# A nanobody against a DUF86 domain-containing protein

The target was a DUF86 domain-containing protein from unclassified Chloroflexota.

Target sequence: MFENAAKALQYHREAGAGWRDDEKTVDAILRRIGNLGEAAKRMPVARRADHERIAWREIIGMRDRVIHGYDDVDPDILGDVLEHDLPELMEQLRQLGVE

Starting nanobody, numbered sequentially along the chain: QVQLVESGGGPVEAGGSLRLSCAASGRILSVLDMAWFRQAPGKEREFLSVLDLLLNTTSIADSVKGRFTMSRDPAKITVYLQMNGLKPEDTAVYYCAASSNSMEDIINGNLPHVDWGQGTQVTVSS

Predicted complex (target, then binder):
């Protein structure tokens, strides 16, 4: 999970302000978000329940939308996730990954 | 976590119009689906409309199609229900709902993890 979130943020950072118009960057970001949600889906339900601070359901829900609506994803909503939600998720995962 | 605040309800004469608003607070990831429901006294909660913020798609219940329109403010997490041609049978408490589940799950009204507002009363007089 952490690696995919980190890659999505890295691609967003490297592309700079014009990332919305860079088709390769958007595709790479969406693939990483899909992988992130897939990894969350594979996590056992008991393990997800032990870490309820992490937004498991929301991450999985976003993956499902990306898979089914890839070409229709609103870039401003995606940008909000990359700027606000993903950094927080990475901090949460970093804290748990050091256990 | 997620908080939803409805406004815009009140008394209205038959044939009139109202616009309901729902402002959401919390992470955008937690409110990717936003919806309107209503509940008249003694009846079950009725689905009216849902909007997927990520995919910008909407669905409207057949019972109100052509009279009710759902929209959003592009600058913030606020959704609207424009209600035209109001009738006495539209009298109900109108609820805003938010979820990260699929749109089909909201439409079917069987969602274990839906966040609800407190509701706003709409009263349509003859």
């Amino acid at each position: 999970m952490f690696e995919n979130a980190a890659k999505a943020l890295q691609y967003h950072r490297e592309a700079g302000a014009g990332w919305r118009d860079d088709e390769k960057t958007v595709d790479a970001i969406l693939r990483r978000i899909g992988n992130l949600g897939e990894a969350a889906k594979r996590m056992p339900v008991a393990r997800r329940a032990d870490h309820e601070r992490i937004a498991w359901r929301e991450i999985i829900g976003m993956r499902d939308r990306v898979i089914h609506g890839y070409d229709d994803v609103d870039p401003d909503i995606l940008g909000d996730v990359l700027e606000h939600d993903l950094p927080e998720l990475m901090e949460q995962l970093r804290q748990l990954g050091v256990e | 976590q997620v908080q939803l605040v409805e406004s815009g309800g009140g008394p209205v004469e038959a044939g009139g119009s109202l616009r309901l608003s729902c402002a959401a607070s919390g992470r955008i990831l937690s409110v990717l689906d936003m919806a309107w429901f209503r509940q008249a006294p003694g009846k079950e909660r009725e689905f009216l409309s849902v909007l997927d913020l990520l995919l910008n798609t909407t669905s409207i219940a057949d019972s109100v199609k052509g009279r009710f329109t759902m929209s959003r403010d592009p600058a913030k997490i606020t959704v609207y229900l424009q209600m035209n041609g109001l009738k006495p049978e539209d009298t109900a408490v109108y609820y805003c709902a938010a979820s990260s589940n699929s749109m089909e799950d909201i439409i079917n009204g069987n969602l274990p993890h839906v966040d609800w507002g407190q509701g706003t009363q709409v009263t349509v007089s003859s």

All structures and binding outcomes here were computed, and none was measured.

## CDR1 and CDR2 around target R65

Round 1 made R27S+L32R+L55M in the binder. R27 had paired with target E88 and touched D85, L32 had rested on M62 and R65, and L55 had lain against R65, G69, D72 and V73. Predicted affinity diminished sharply versus the starting design. The variant could not be placed reliably, but losing a salt bridge and putting arginine beside target R65 were both plausible costs.

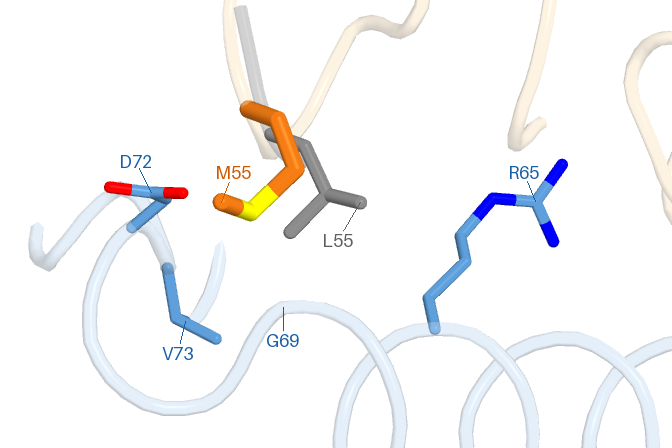
L55M overlaid on the earlier pose near target R65, G69, D72 and V73, with the old side chain gray, the new one orange and target residues blue. The close-ups each come from a single predicted structure, whose polar contacts are dashed; the text follows the consensus of the predictions, so the two can differ.

Round 2 tried I28L+L29H+L54F. Binder I28 had contacted target I77, D80 and V81, and L29 had met E58, M62 and D85. L54 had sat among M62, R65, V73 and I77, with a backbone hydrogen bond to D74. Modelled affinity worsened greatly, and no dependable pose emerged. This largely hydrophobic patch may have had little room for rings.

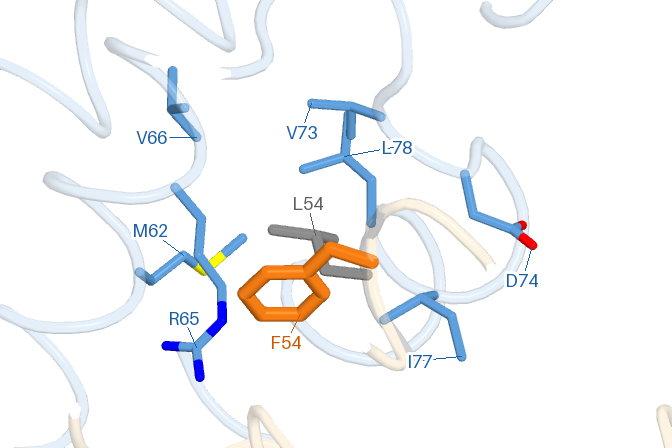
L54F overlaid on the earlier pose among target M62, R65, V73 and I77.

In round 3, S30A+D33Y+L55I changed binder S30, which had grazed target E58, D33, which had formed a salt bridge with R65, and L55 beside V73. Predicted binding was worse than that of the start. The pose was uncertain, though tyrosine's bulk or isoleucine's branching may have fitted poorly near target R65.

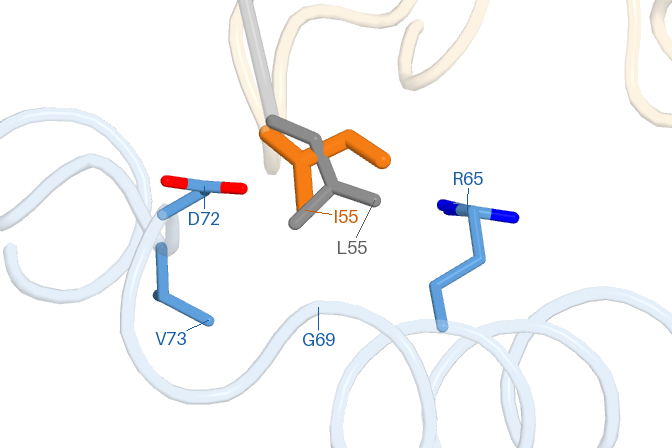
L55I beside target R65, G69, D72 and V73.

## CDR2 near target D72, CDR3 near E58

Round 4 introduced N56R+T57R+N101A. Binder N56 and T57 had made no steady contact, while N101 had hydrogen-bonded to target R65 through its backbone. The predicted outcome was a gain of affinity, and this became the current lead. Binder R56 hydrogen-bonded to the backbone of target D72 and V73 and touched D74, binder R57 formed a salt bridge with D72, and A101 kept the backbone bond. Positive charge probably suited this acidic stretch.

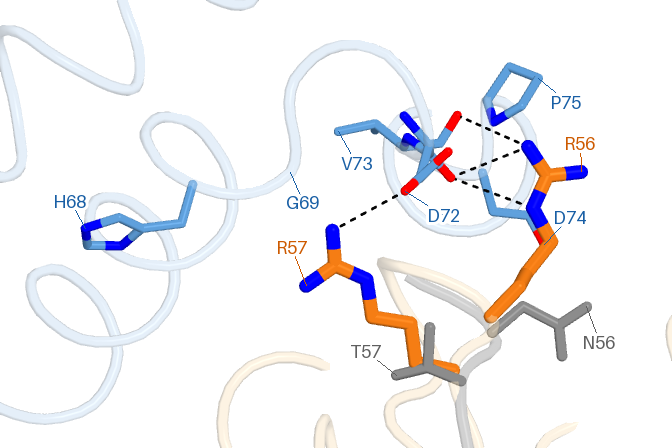
N56R+T57R near target D72, V73 and D74.

Round 5 made L53F+S100Q. Binder L53 had brushed target D74 and I77, and S100 had sat against E58 with its backbone bonded to R65. The computed verdict was much weaker binding than the current lead. No pose was trustworthy, so crowding by either larger side chain remained a guess.

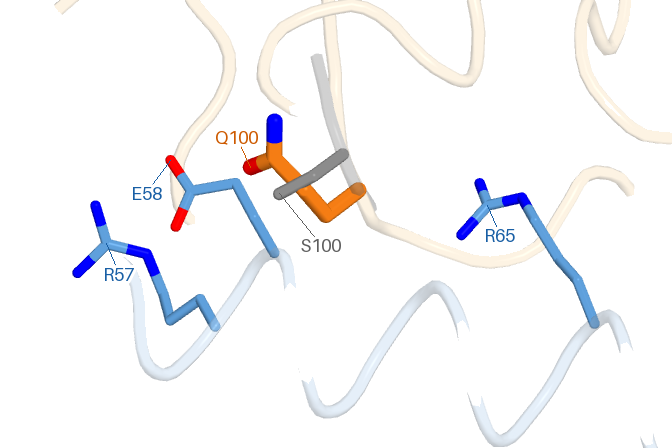
S100Q near target R57, E58 and R65.

Round 6, D33R+L54H+R57V, replaced the binder's salt-bridge partners for target R65 and D72, along with the leucine against M62 and I77. Predicted affinity fell far below the current lead's. The complex was poorly defined, but R33 would have faced a like charge, and histidine would have brought polarity to the hydrophobic patch.

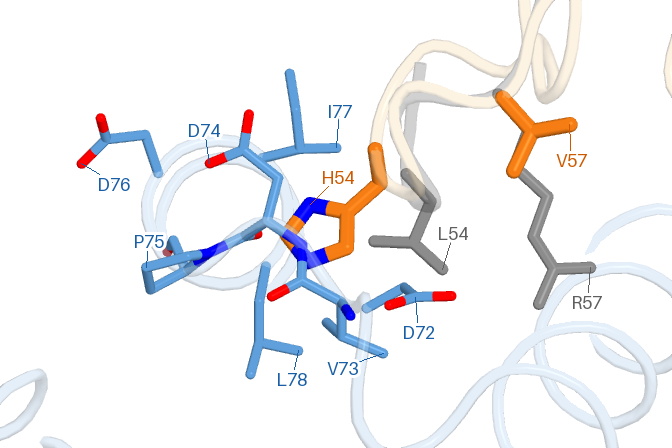
L54H+R57V overlaid on the earlier pose near target D72, V73, D74 and I77.

Round 7 tried R56V+R57L+S100L, changing both binder arginines at target D72 and the serine against E58. Modelled affinity worsened severely, with no reliable placement. Hydrophobic side chains were presumably poor partners for those carboxylates.

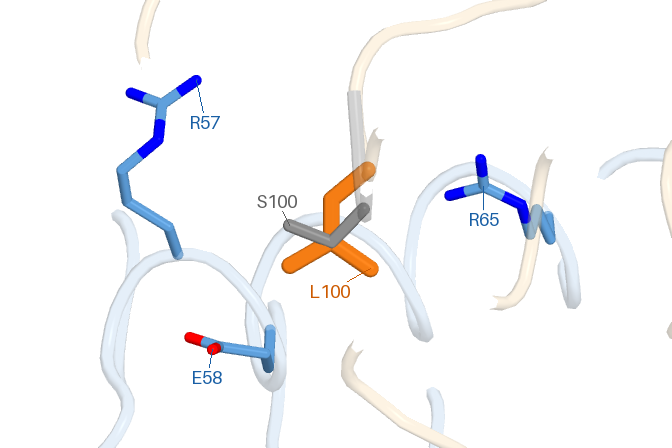
S100L near target R57, E58 and R65.

## The rim and the flanks of target R65

Round 8 made N108R+P112E at two binder CDR3 positions without steady target contacts. Predicted binding was better than that of the current lead, and both substitutions were carried forward. Neither new residue engaged the target, so the contacts did not explain the gain. An effect on loop shape was possible.

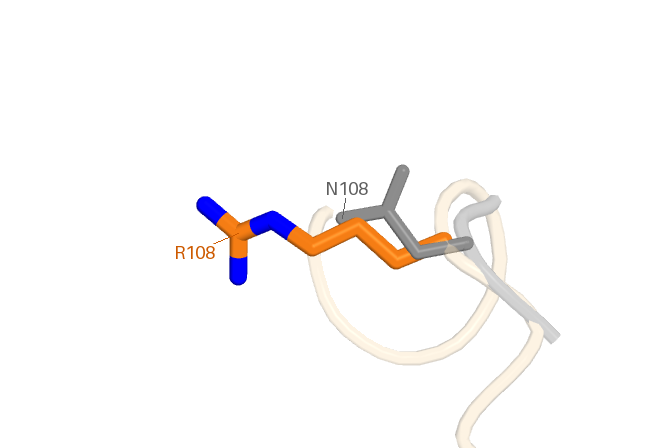
N108R, with no target residue close enough to be drawn.

Round 9 tested L29I+L55A+R56D. Binder L29 had touched target E58, M62, V81 and D85, L55 had covered R65 and V73, and R56 had bonded to the backbone of D72 and V73. The predicted outcome was a large loss of affinity. The pose was unresolved, but alanine would have given up packing, and aspartate would have approached acidic target D72 and D74.

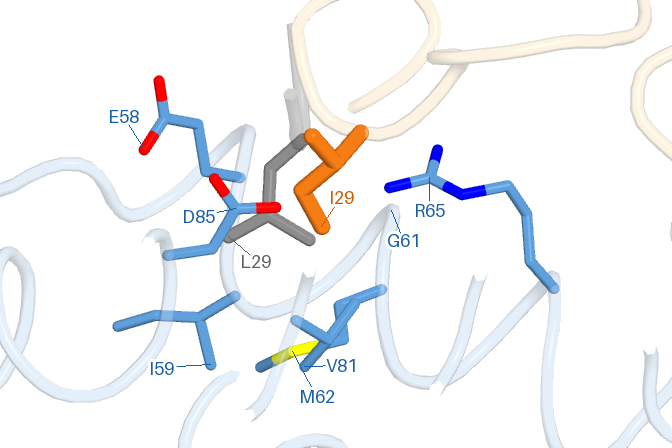
L29I near target E58, M62, V81 and D85.

Round 10 brought V31R+D33T+R56G. Binder V31 had lacked a steady contact, D33 had paired with target R65, and R56 had lain along D72 to D74. The computed verdict was improved binding, making this the current lead. T33 hydrogen-bonded to target R65, while R31 and G56 made no lasting contact. Binder R27 gained a salt bridge with E58 and contact with D85, and L32 left M62. CDR1 may have settled more favorably, though no single substitution could be credited. Evidently the binder could do without the D33 salt bridge and the R56 contacts.

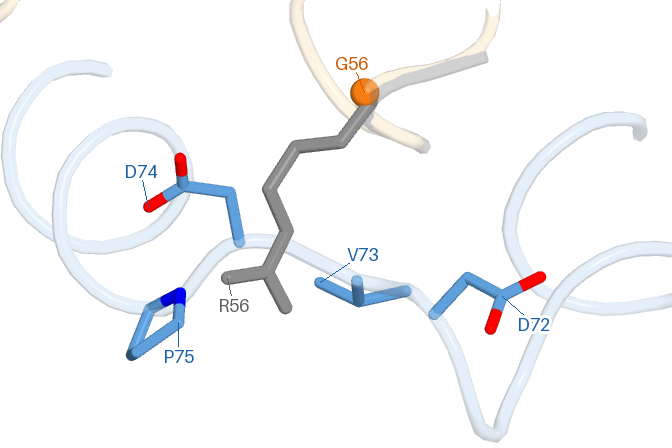
R56G near target D72, V73 and D74.

## The acidic helix faces and the loop contacts

Round 11 made R27Y+A101W. Binder R27 had bridged target E58 and E88 and touched D85, and A101 had bonded to R65 through its backbone. Predicted affinity diminished versus the current lead. Y27 rested on target A55 and D85, W101 kept the backbone bond, and framework K76 reached target D74, D76 and I77. These contacts apparently did not repay the lost glutamate pairings.

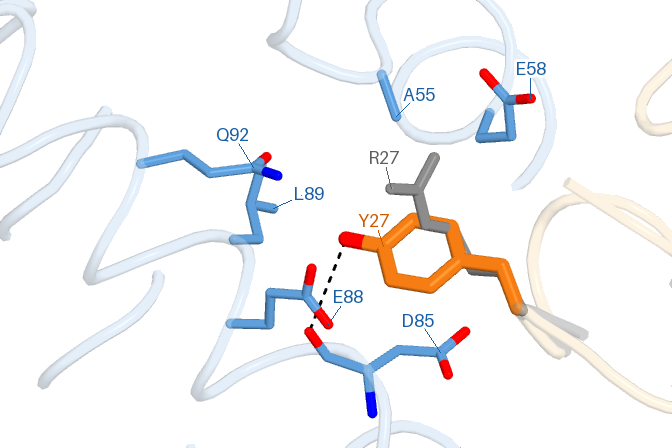
R27Y near target A55, E58, D85 and E88.

Round 12, L55S+R57D+A101P, altered the binder's leucine against target V73, its arginine paired with D72 and its alanine bonded to R65. Modelled affinity worsened drastically, leaving no credible pose. Serine would have offered less packing, aspartate could have repelled target D72, and proline could have distorted the CDR3 backbone.

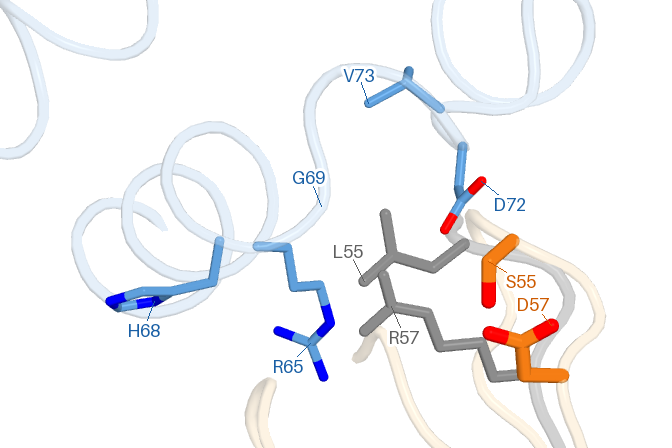
L55S+R57D overlaid on the earlier pose near target R65, G69, D72 and V73.

Round 13 tried R31I+R57T+H113Y. Binder R31 had no steady partner, binder R57 had paired with target D72, and H113 had leaned on the target's own R57. Predicted binding was worse than that of the current lead. Y113 kept its contact, but I31 and T57 made none, and binder R27 lost target E58. The missing salt bridges were the likeliest cost.

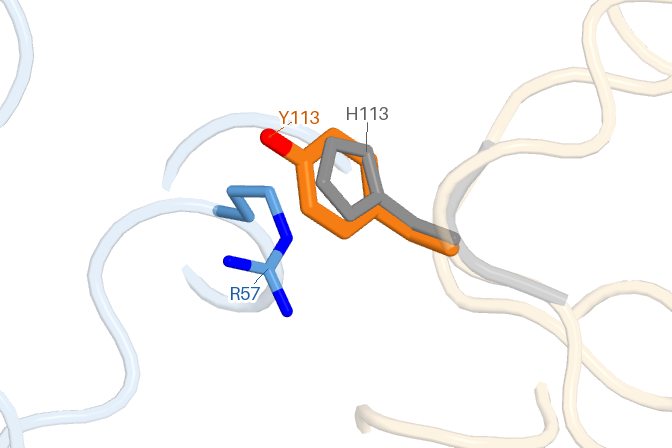
H113Y beside target R57.

Round 14 made I28Q+S100A. Binder I28 had touched target D80 and V81, with a backbone bond to D85, and S100 had met E58 and R65. The predicted outcome was a steep loss of affinity. Q28 lay against target I77 and V81, A100 kept the serine's contacts, and both backbone bonds survived, but binder R27 lost E58 and D85. A polar amide on hydrophobic residues, or the missing hydroxyl, may have unsettled this region.

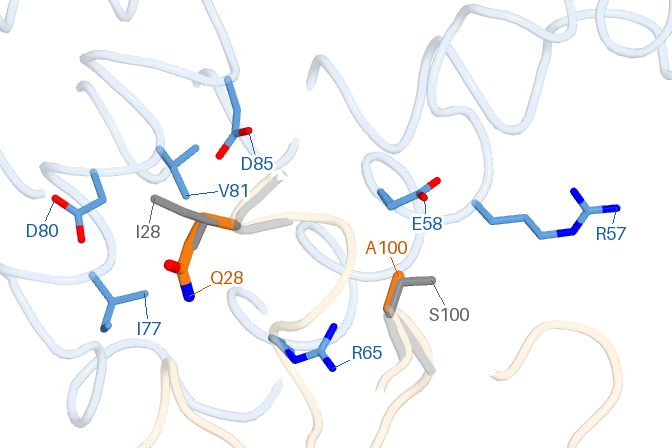
I28Q+S100A near target E58, R65, I77, V81 and D85.

## Packing around target M62, R65 and V73

Round 15 introduced R27L+L32Y+S99N. Binder R27 had paired with target E58 and E88, L32 had rested on R65, and S99 had only skimmed it. The computed verdict was far weaker binding. The structure was too uncertain to read, but leucine could not have replaced those salt bridges, and tyrosine may have crowded target R65.

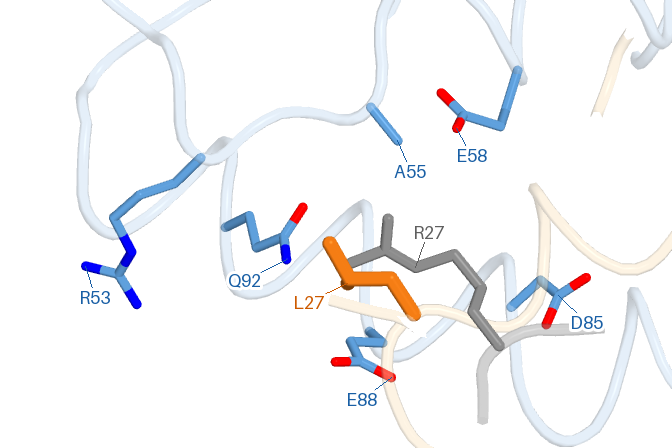
R27L near target E58, D85 and E88.

Round 16, L55Y+R57K, changed the binder's leucine against target R65, G69, D72 and V73 and its arginine paired with D72. Predicted affinity dropped far below the current lead's. Both new residues touched target Y70, and K57 made no salt bridge. Binder E104 reached target H68 and Y70, and K76 paired with D74, but R27 lost D85 and E88, and I28 lost V81. The binder seemed to have shifted toward Y70 at CDR1's expense.

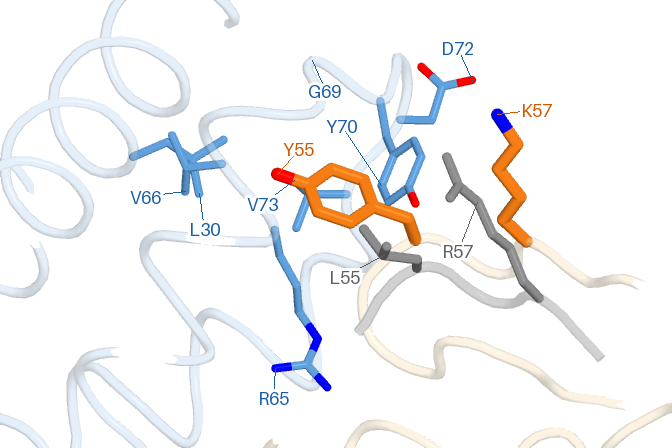
L55Y+R57K near target R65, Y70, D72 and V73.

Round 17 tested L32Q+T33I+S100T, three binder positions that had contacted target R65, with S100 also against E58. Modelled affinity worsened markedly. Q32 hydrogen-bonded to target R65 and the backbone of E58 and M62, and T100 added contact with target R57, while I33 lost threonine's hydrogen bond. The extra contacts did not explain the decline, though burying an amide or losing that bond may have contributed.

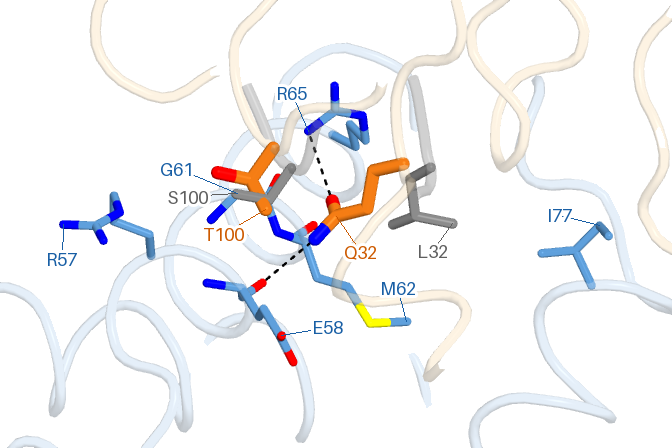
L32Q+S100T near target R57, E58, M62 and R65.

Round 18 made I28F+L29I+L32D, replacing the binder's aliphatic CDR1 contacts with target V81, M62 and R65. Predicted binding was far worse than that of the current lead, and no pose was convincing. Aspartate might have paired with target R65, but reshaping three packing residues probably cost more.

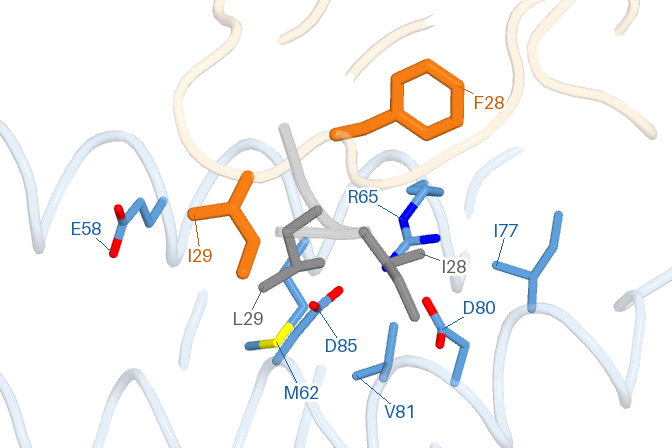
L29I+I28F near target M62, I77, V81 and D85.

## The interface as a whole

The best design came from round 10 and carried V31R+D33T+N56G+T57R+N101A+N108R+P112E relative to the start. Its predicted binding was far better than the start's, with a moderately confident interface.

Final sequence: QVQLVESGGGPVEAGGSLRLSCAASGRILSRLTMAWFRQAPGKEREFLSVLDLLLGRTSIADSVKGRFTMSRDPAKITVYLQMNGLKPEDTAVYYCAASSASMEDIIRGNLEHVDWGQGTQVTVSS

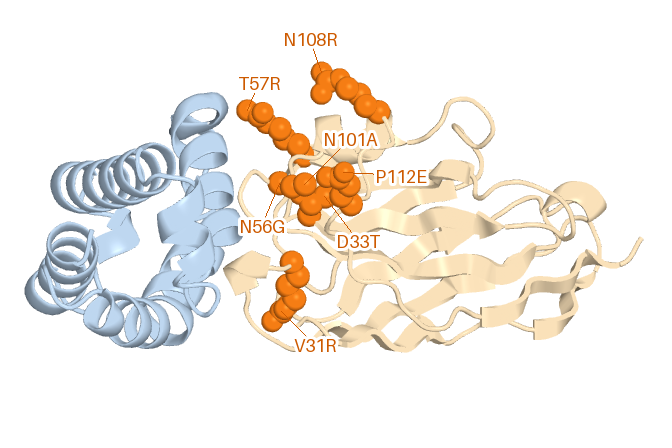
The final complex, with the target pale blue, the binder pale orange and side chains that differ from the start as orange spheres.

The predictions favor arginines facing the target's acidic residues: binder R27 at E58 and E88, and binder R57 at D72, with framework R72 also pairing with D74. Between them, they favor aliphatic packing, with binder I28 and L29 against target V81, L29 and L54 against M62, and L32 and L55 against R65. Target R65 also takes polar partners, namely binder D52, T33 and the backbone at 100 and 101. Serine is favored at binder position 100, whereas 56 needs no side chain.

The predictions argue against aromatic or polar replacements for the packing residues, positive charge beside target R65, and negative charge near D72. Even conservative swaps such as L29I and R57K appeared only in losing designs. Because substitutions always came in groups, these preferences are inferences from combinations.